# Designing a minibinder against a Panstrongylus salivary lipocalin

The target was putative salivary lipocalin 4 from Panstrongylus, a genus of blood-feeding bugs. The site combined a largely hydrophobic helical stretch at the start of its chain with a neighbouring patch of strands and loops.

Target sequence: MKTFIALTFIGILTYGYAQLVTKTKCKDVTPMDGFSAPEFFTGKWYVTHVQKVTSKTVCQTFDTSAVSSQDLFVSEFTYNKDGQEIPIRCEANSEPVERKLHFSCKSNGNEVFKTEFVVLSTDFKDYAVFYRCVTFTSGSNAGSKADNYLVVSKKSGNEEIPDKAKPFTKDLNLQKCSDLRTLKQIV

The starting binder had 68 residues and three helices: NHMTMFEMLVELLRELGIPESEVRELIEAHEAYEKVLEEFDFEGFSDSERRTLERFGNVLMRIKAKLQ

Structure prediction before any mutation:
């Protein structure tokens, strides 16, 4: 029992670390048929699962909106750098290429990365599964990429994956944010 | 329930008889790994940061081999 549990924890940690050190190329994932960005980009979305643990703040909350006077979809969140929370604002034009959204993400008015955002499955009101590929646009690693698969919920703490989402998540080896928050709370 | 997965792993390894020197090495590598993740940078991971991530993985694999 104890040996099996220890090997399971090692396996989870090893998989997570291996995803971080592999050089990334963005995948060509298929967007959901019938995706509607205006229906999606409203209110808060809480990350519940991630494929890759890229930081302690990977389990973000996205504040989403549409600015129809400027034909923009907006996603805002924070991340930690050197003990400081850094606000990030991402903007995409309302006419995305084939239901993929291309965000320019800025900190203090300067673009720090671009994100290709592709929703794989959503009911627009409770859950979504999406693919995100970040291309860094500043600093010594400009041009480097990092990708992830994420599950989000409209309800904070709701980690149920609906049946409709399971075909898109079953092979991803997702990690629950509740498990990762437990790590963060103790540190 | 206030133990993390990593902390539970450490306690299991001690109970399984992994020498404290190796457990300490794992703890140190994990602390460095966590610092890299905590400071997710606009620039992505440097070569030095990637080596830090790999060191944690290498220690995990060494301990895995001892459990098998």
């Amino acid at each position: 029992m104890k040996t099996f549990i220890a090997l399971t924890f090692i396996g989870i940690l090893t998989y997570g670390y291996a995803q971080l050190v592999t050089k990334t190329k963005c995948k060509d994932v298929t967007p959901m048929d019938g995706f509607s960005a205006p229906e999606f980009f409203t209110g808060k979305w809480y990350v519940t699962h991630v494929q890759k643990v890229t930081s302690k703040t990977v389990c973000q909350t996205f504040d989403t909106s549409a600015v129809s006077s400027q034909d923009l979809f907006v996603s805002e969140f924070t991340y930690n750098k050197d003990g400081q929370e850094i606000p990030i604002r991402c903007e995409a034009n309302s006419e995305p290429v084939e239901r993929k959204l291309h965000f320019s993400c800025k900190s203090n008015g300067n673009e720090v990365f671009k994100t290709e955002f592709v929703v794989l499955s959503t009911d627009f009101k409770d859950y979504a599964v999406f693919y995100r590929c970040v291309t860094f646009t500043s600093g010594s690693n400009a041009g480097s990429k990092a990708d992830n698969y994420l599950v989000v919920s409209k309800k904070s703490g709701n980690e149920e994956i609906p049946d409709k989402a399971k075909p898109f998540t079953k092979d991803l080896n997702l990690q629950k944010c509740s498990d990762l928050r437990t790590l963060k709370q103790i540190v | 329930n206030h133990m993390t997965m990593f902390e539970m792993l450490v306690e299991l390894l001690r109970e399984l008889g992994i020498p404290e020197s190796e457990v300490r090495e794992l703890i140190e590598a994990h602390e460095a790994y966590e610092k890299v993740l905590e400071e997710f940078d606009f620039e992505g991971f440097s070569d030095s940061e990637r080596r830090t991530l790999e060191r944690f993985g290498n220690v995990l694999m060494r301990i895995k081999a001892k459990l098998q």

All structures and outcomes described here came from computational predictions, and none was measured in an experiment.

At the start, the binder's first and third helices lay against target Phe9, Ile10 and their neighbours. The loop between its second and third helices, here called the central loop, reached target Ser55, Tyr79 and Asn141. Each variant was built on the best design so far and compared with it.

1. Thr4Ser + Phe40Pro was expected to be a stronger binder and was carried forward. In the central loop, Phe40 had rested on target Ser55, whereas Pro40 met target Tyr79 and Lys81. Proline restricts the backbone and may have favored a useful loop shape. Near the binder's N-terminus, Ser4 only grazed target Leu183, where threonine had sat more closely. Since the mutations came together, neither could take sole credit.

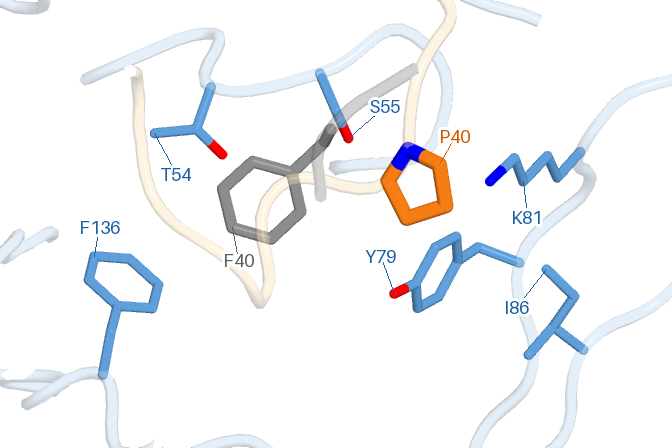
Phe40Pro beside target Ser55, Tyr79 and Lys81, with the old side chain in gray, the new one in orange and target residues in blue. These views use one predicted model apiece and draw its polar contacts as dashes; only those that persist from model to model count as bonds in the text.

2. His2Ser + Glu43Gly + Gly44Ala was also expected to bind more strongly, and all three mutations were kept. Ser2 preserved a backbone hydrogen bond to target Lys184, and loop position 43 remained marginal to the interface. The clearest change was at Ala44, which settled against target Phe136 and Ser144 and made a backbone hydrogen bond to Asn141, where glycine had made little contact. Binder Phe42 also gained target Phe77 and Arg132, suggesting a better seated loop.

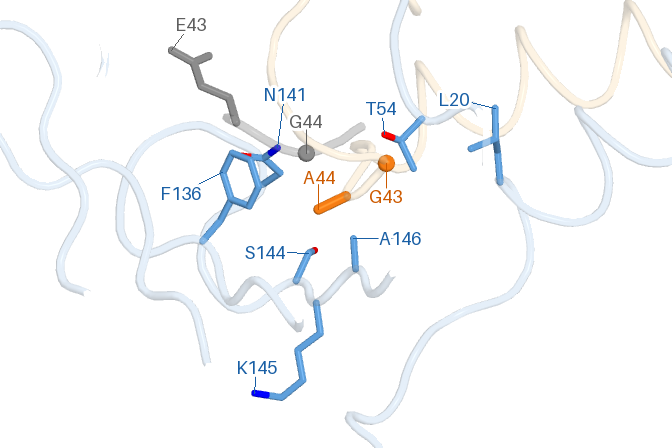
Gly44Ala and Glu43Gly with target Phe136, Asn141 and Ser144.

3. Ser2His + Gly57Ile gave an expected weaker binder and was dropped. In the third helix, Ile57 pressed on target Thr14 and Tyr17, but binder Leu53 and Glu54 lost target Val21, so the added bulk may have displaced the helix. His2 made no stable contact, although histidine had supported the bond to target Lys184 in the first variant.

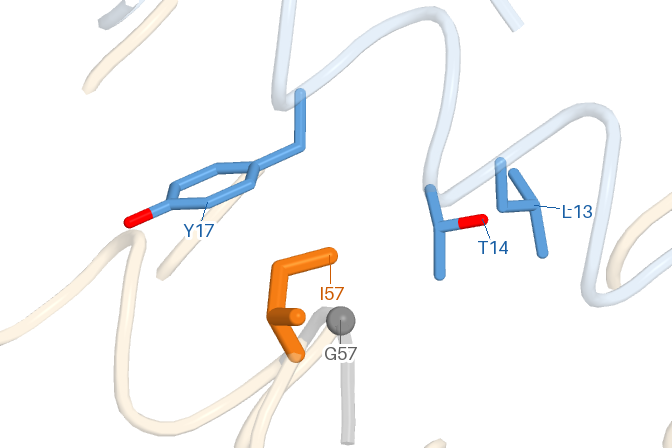
Gly57Ile with target Leu13, Thr14 and Tyr17.

4. With Ser2Gln + Met5Glu + Phe45Trp + Glu54Thr, the design was expected to be a far weaker binder and was discarded. It could no longer be placed reliably on the target. Met5, in the first helix, had nestled among target Phe9, Ile12 and Leu13, and burying a charge there was a plausible cause. However, binder Phe45 and Glu54 had touched target Leu20 and Val21, respectively, so other mutations could have contributed.

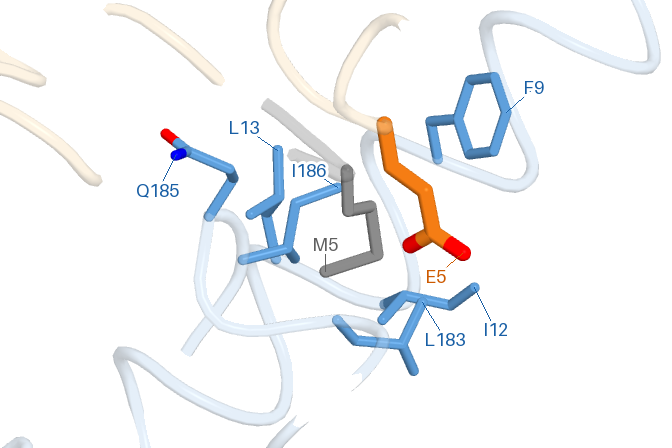
Met5Glu with target Phe9, Ile12, Leu13 and Leu183.

5. Leu37Met + Asp41Ser + Ser46Asp + Ile63Leu was expected to be a stronger binder and became the best design so far. In the second helix, flexible Met37 kept leucine's contact with target Ser55 and its backbone bond to Lys56 while also reaching Leu20 and Thr54. In the loop, Asp46 hydrogen bonded to target Ser140, which serine had only brushed, and Ser41 eased away from target Phe136. Binder Glu49 gained a hydrogen bond to target Asn141. Position 63 in the third helix stayed at the fringe of target Ile10.

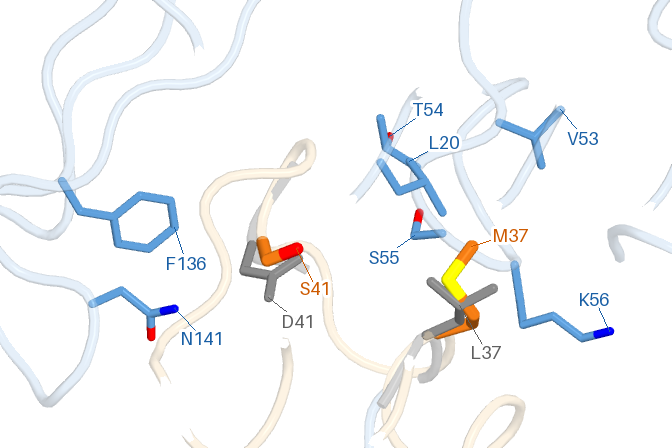
Leu37Met and Asp41Ser with target Leu20, Thr54, Ser55, Lys56 and Phe136.

6. Pro40Lys was expected to weaken binding, so proline stayed. Lysine gave up the contact with target Tyr79 and only skimmed Thr54, Ser55 and Asn141, while binder Met37 lost its backbone bond to target Lys56. This fitted the idea that proline organized the surrounding backbone as well as providing a nonpolar surface.

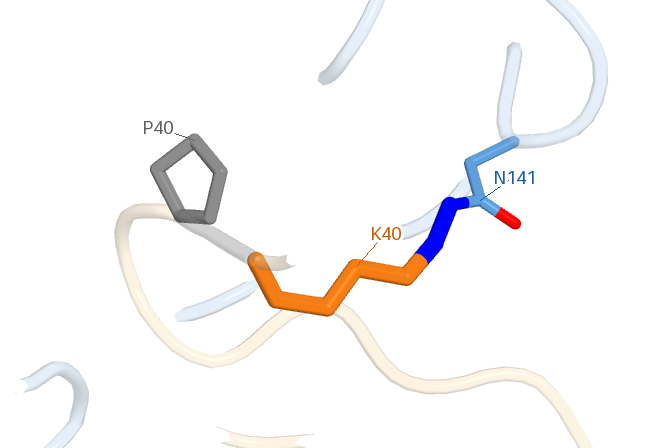
Pro40Lys near target Asn141, with the old binder laid onto the new pose.

7. Phe56Tyr left expected binding about the same and was not adopted. Both rings sat on the third helix in only glancing contact with target Leu13, and the added hydroxyl found no target partner.

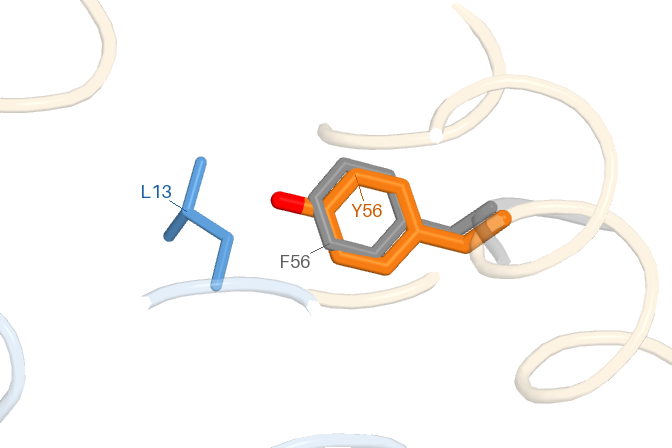
Phe56Tyr beside target Leu13.

8. Asp46Ser + Leu53Met + Glu54Met was expected to be a weaker binder and was set aside. Ser46 lost the hydrogen bond to target Ser140. In the third helix, Met53 traded target Tyr17 for Leu20, and both methionines lay against target Val21. The lost polar contact was a reasonable suspect, though this variant did not isolate it.

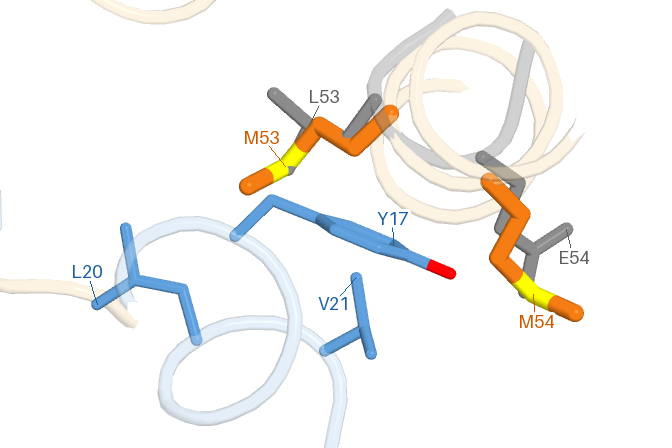
Leu53Met and Glu54Met with target Tyr17, Leu20 and Val21.

9. For Glu54Lys, the prediction was essentially unchanged binding, and glutamate was retained. Lysine leaned on target Val21 more than glutamate had, but neither formed a salt bridge with the target. The sign of the charge seemed to matter little here.

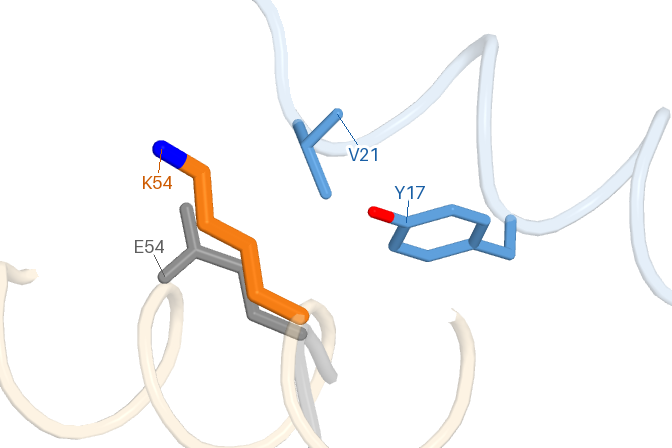
Glu54Lys with target Tyr17 and Val21.

10. Glu39Asn produced an expected stronger binder and was carried forward. This loop residue stayed against target Lys81 but lost its salt bridge to it, so the contacts did not explain the gain. One possibility was relief of repulsion from target Asp82, which had been close to Glu39 in the starting design.

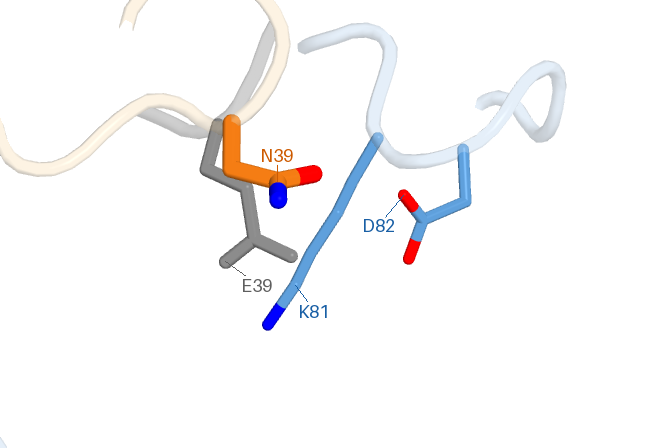
Glu39Asn with target Lys81 and Asp82.

11. Ser41Asp was expected to make a far weaker binder, and serine stayed. Aspartate still touched target Phe136 and even added a hydrogen bond to Asn141. However, binder Glu49 lost its own bond to that asparagine, and binder Phe45 lost a backbone bond to target Ser144. Earlier designs had carried Asp41, so its cost may have depended on context, such as the negative charge since added at position 46.

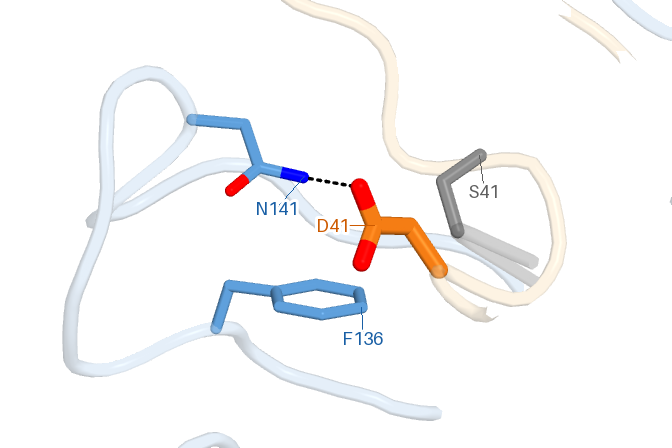
Ser41Asp with target Phe136 and Asn141.

12. Met37Thr + Pro40Asp + Arg50Thr was expected to bind more weakly and was not kept. Asp40 formed hydrogen bonds with target Ser55, Thr57 and Asn80. But the shorter Thr37 lost methionine's contacts with target Leu20, Thr54 and Ser55, and Thr50 in the third helix lost arginine's bond to the backbone of target Val21. Polar groups must shed water to pair up, which may be why the new bonds did not offset the losses.

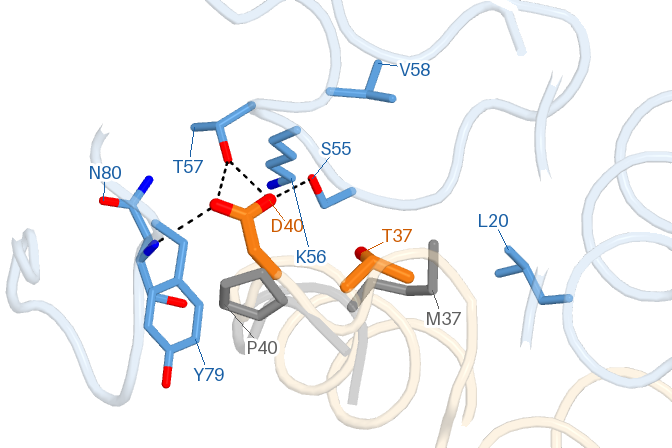
Pro40Asp and Met37Thr with target Leu20, Ser55, Thr57, Tyr79 and Asn80.

13. Leu9Pro was expected to be a far weaker binder and was rejected. Leucine had fitted among target Ala6, Phe9 and Ile10, and with proline no dependable binding arrangement emerged. Proline lacks the backbone amide hydrogen that a helix relies on, so it probably distorted the first helix besides removing a hydrophobic anchor.

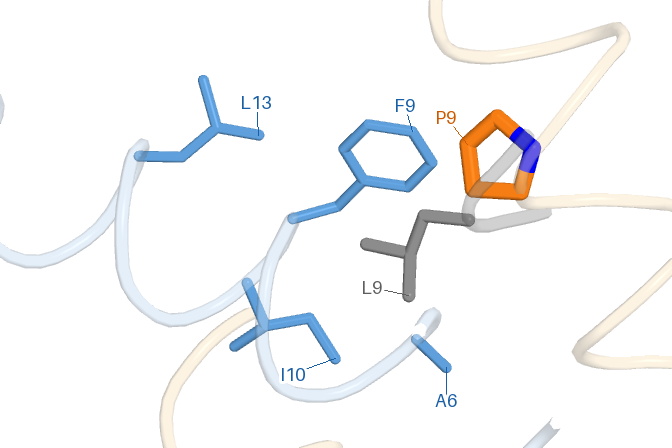
Leu9Pro with target Ala6, Phe9, Ile10 and Leu13.

14. Met37Phe + Phe42Leu + Gly43Pro + Phe45Leu also led to far weaker expected binding and was dropped. Phe42 had occupied a pocket formed by target Phe77, Phe113, Arg132, Val134 and Phe136. Of these, Leu42 kept only Phe113 and Phe136, and both it and Pro43 met target Tyr79. Phe37 and Leu45 still touched target Leu20, but the backbone bond to target Lys56 disappeared and the binder shifted. Poorer filling of the pocket and an altered loop shape were both plausible causes.

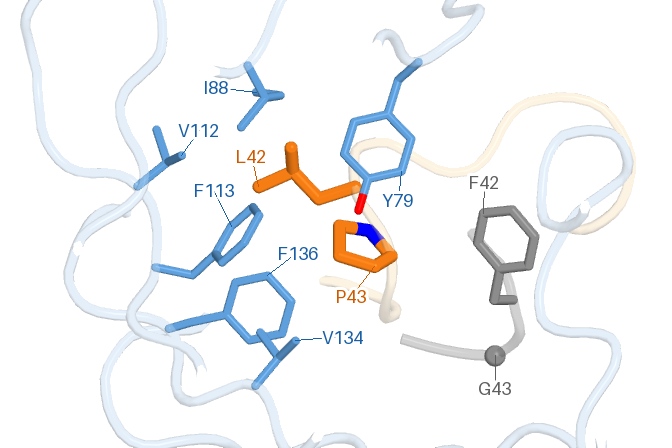
Phe42Leu and Gly43Pro with target Tyr79, Phe113, Val134 and Phe136, with the old binder laid onto the new pose.

15. With Asp46Lys, a weaker binder was expected, so aspartate remained. Lysine lost the hydrogen bond to target Ser140 and hardly engaged Asn141, while binder Phe45 lost its backbone bond to target Ser144. Together with the serine variants, this suggested that a short carboxylate suited this target loop.

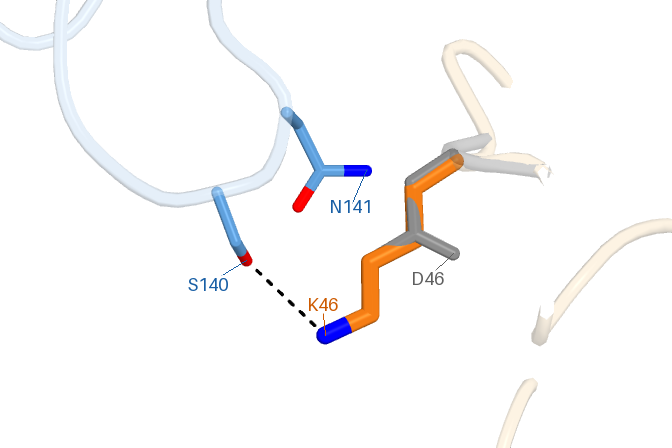
Asp46Lys with target Ser140 and Asn141.

The best design overall was variant 10, which was expected to be a far stronger binder than the start and had a confidently predicted interface. It carried His2Ser + Thr4Ser + Leu37Met + Glu39Asn + Phe40Pro + Asp41Ser + Glu43Gly + Gly44Ala + Ser46Asp + Ile63Leu.

Final sequence: NSMSMFEMLVELLRELGIPESEVRELIEAHEAYEKVMENPSFGAFDDSERRTLERFGNVLMRLKAKLQ

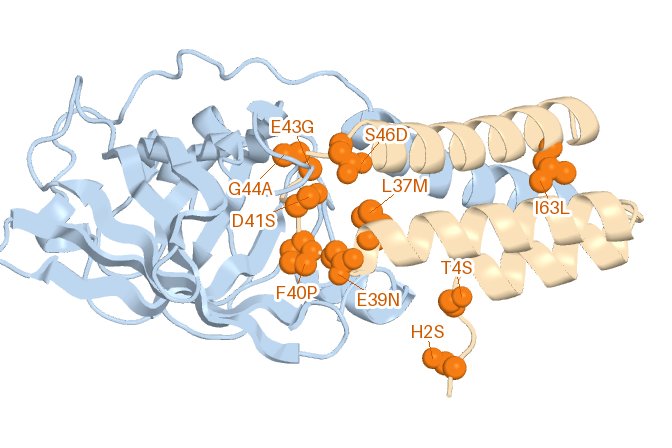
The final complex, with the target in pale blue, the binder in pale orange and side chains that differ from the start as orange spheres.

Against the target's N-terminal helix, the predictions favored a hydrophobic face on intact helices: binder Met5, Met8, Leu9 and Leu12, supported by Leu53, Leu60 and Leu67. Against its strands and loops, they favored a closely fitted central loop, with aromatic Phe42 in the pocket, rigid Pro40 on target Tyr79, neutral polar residues at 39 and 41, and Asp46 facing target Ser140. Flexible Met37 and small residues at 43 and 44 also belonged to the favored pattern, though they were tested only in combinations.

Binder positions 54 and 56 tolerated lysine and tyrosine, respectively. The predictions argued against proline at 9, aspartate at 41 in the final loop, and lysine at 40 or 46, and less certainly against charge at 5 or bulk at 57. They did not favor extra hydrogen bonds that came at the cost of the loop's existing fit.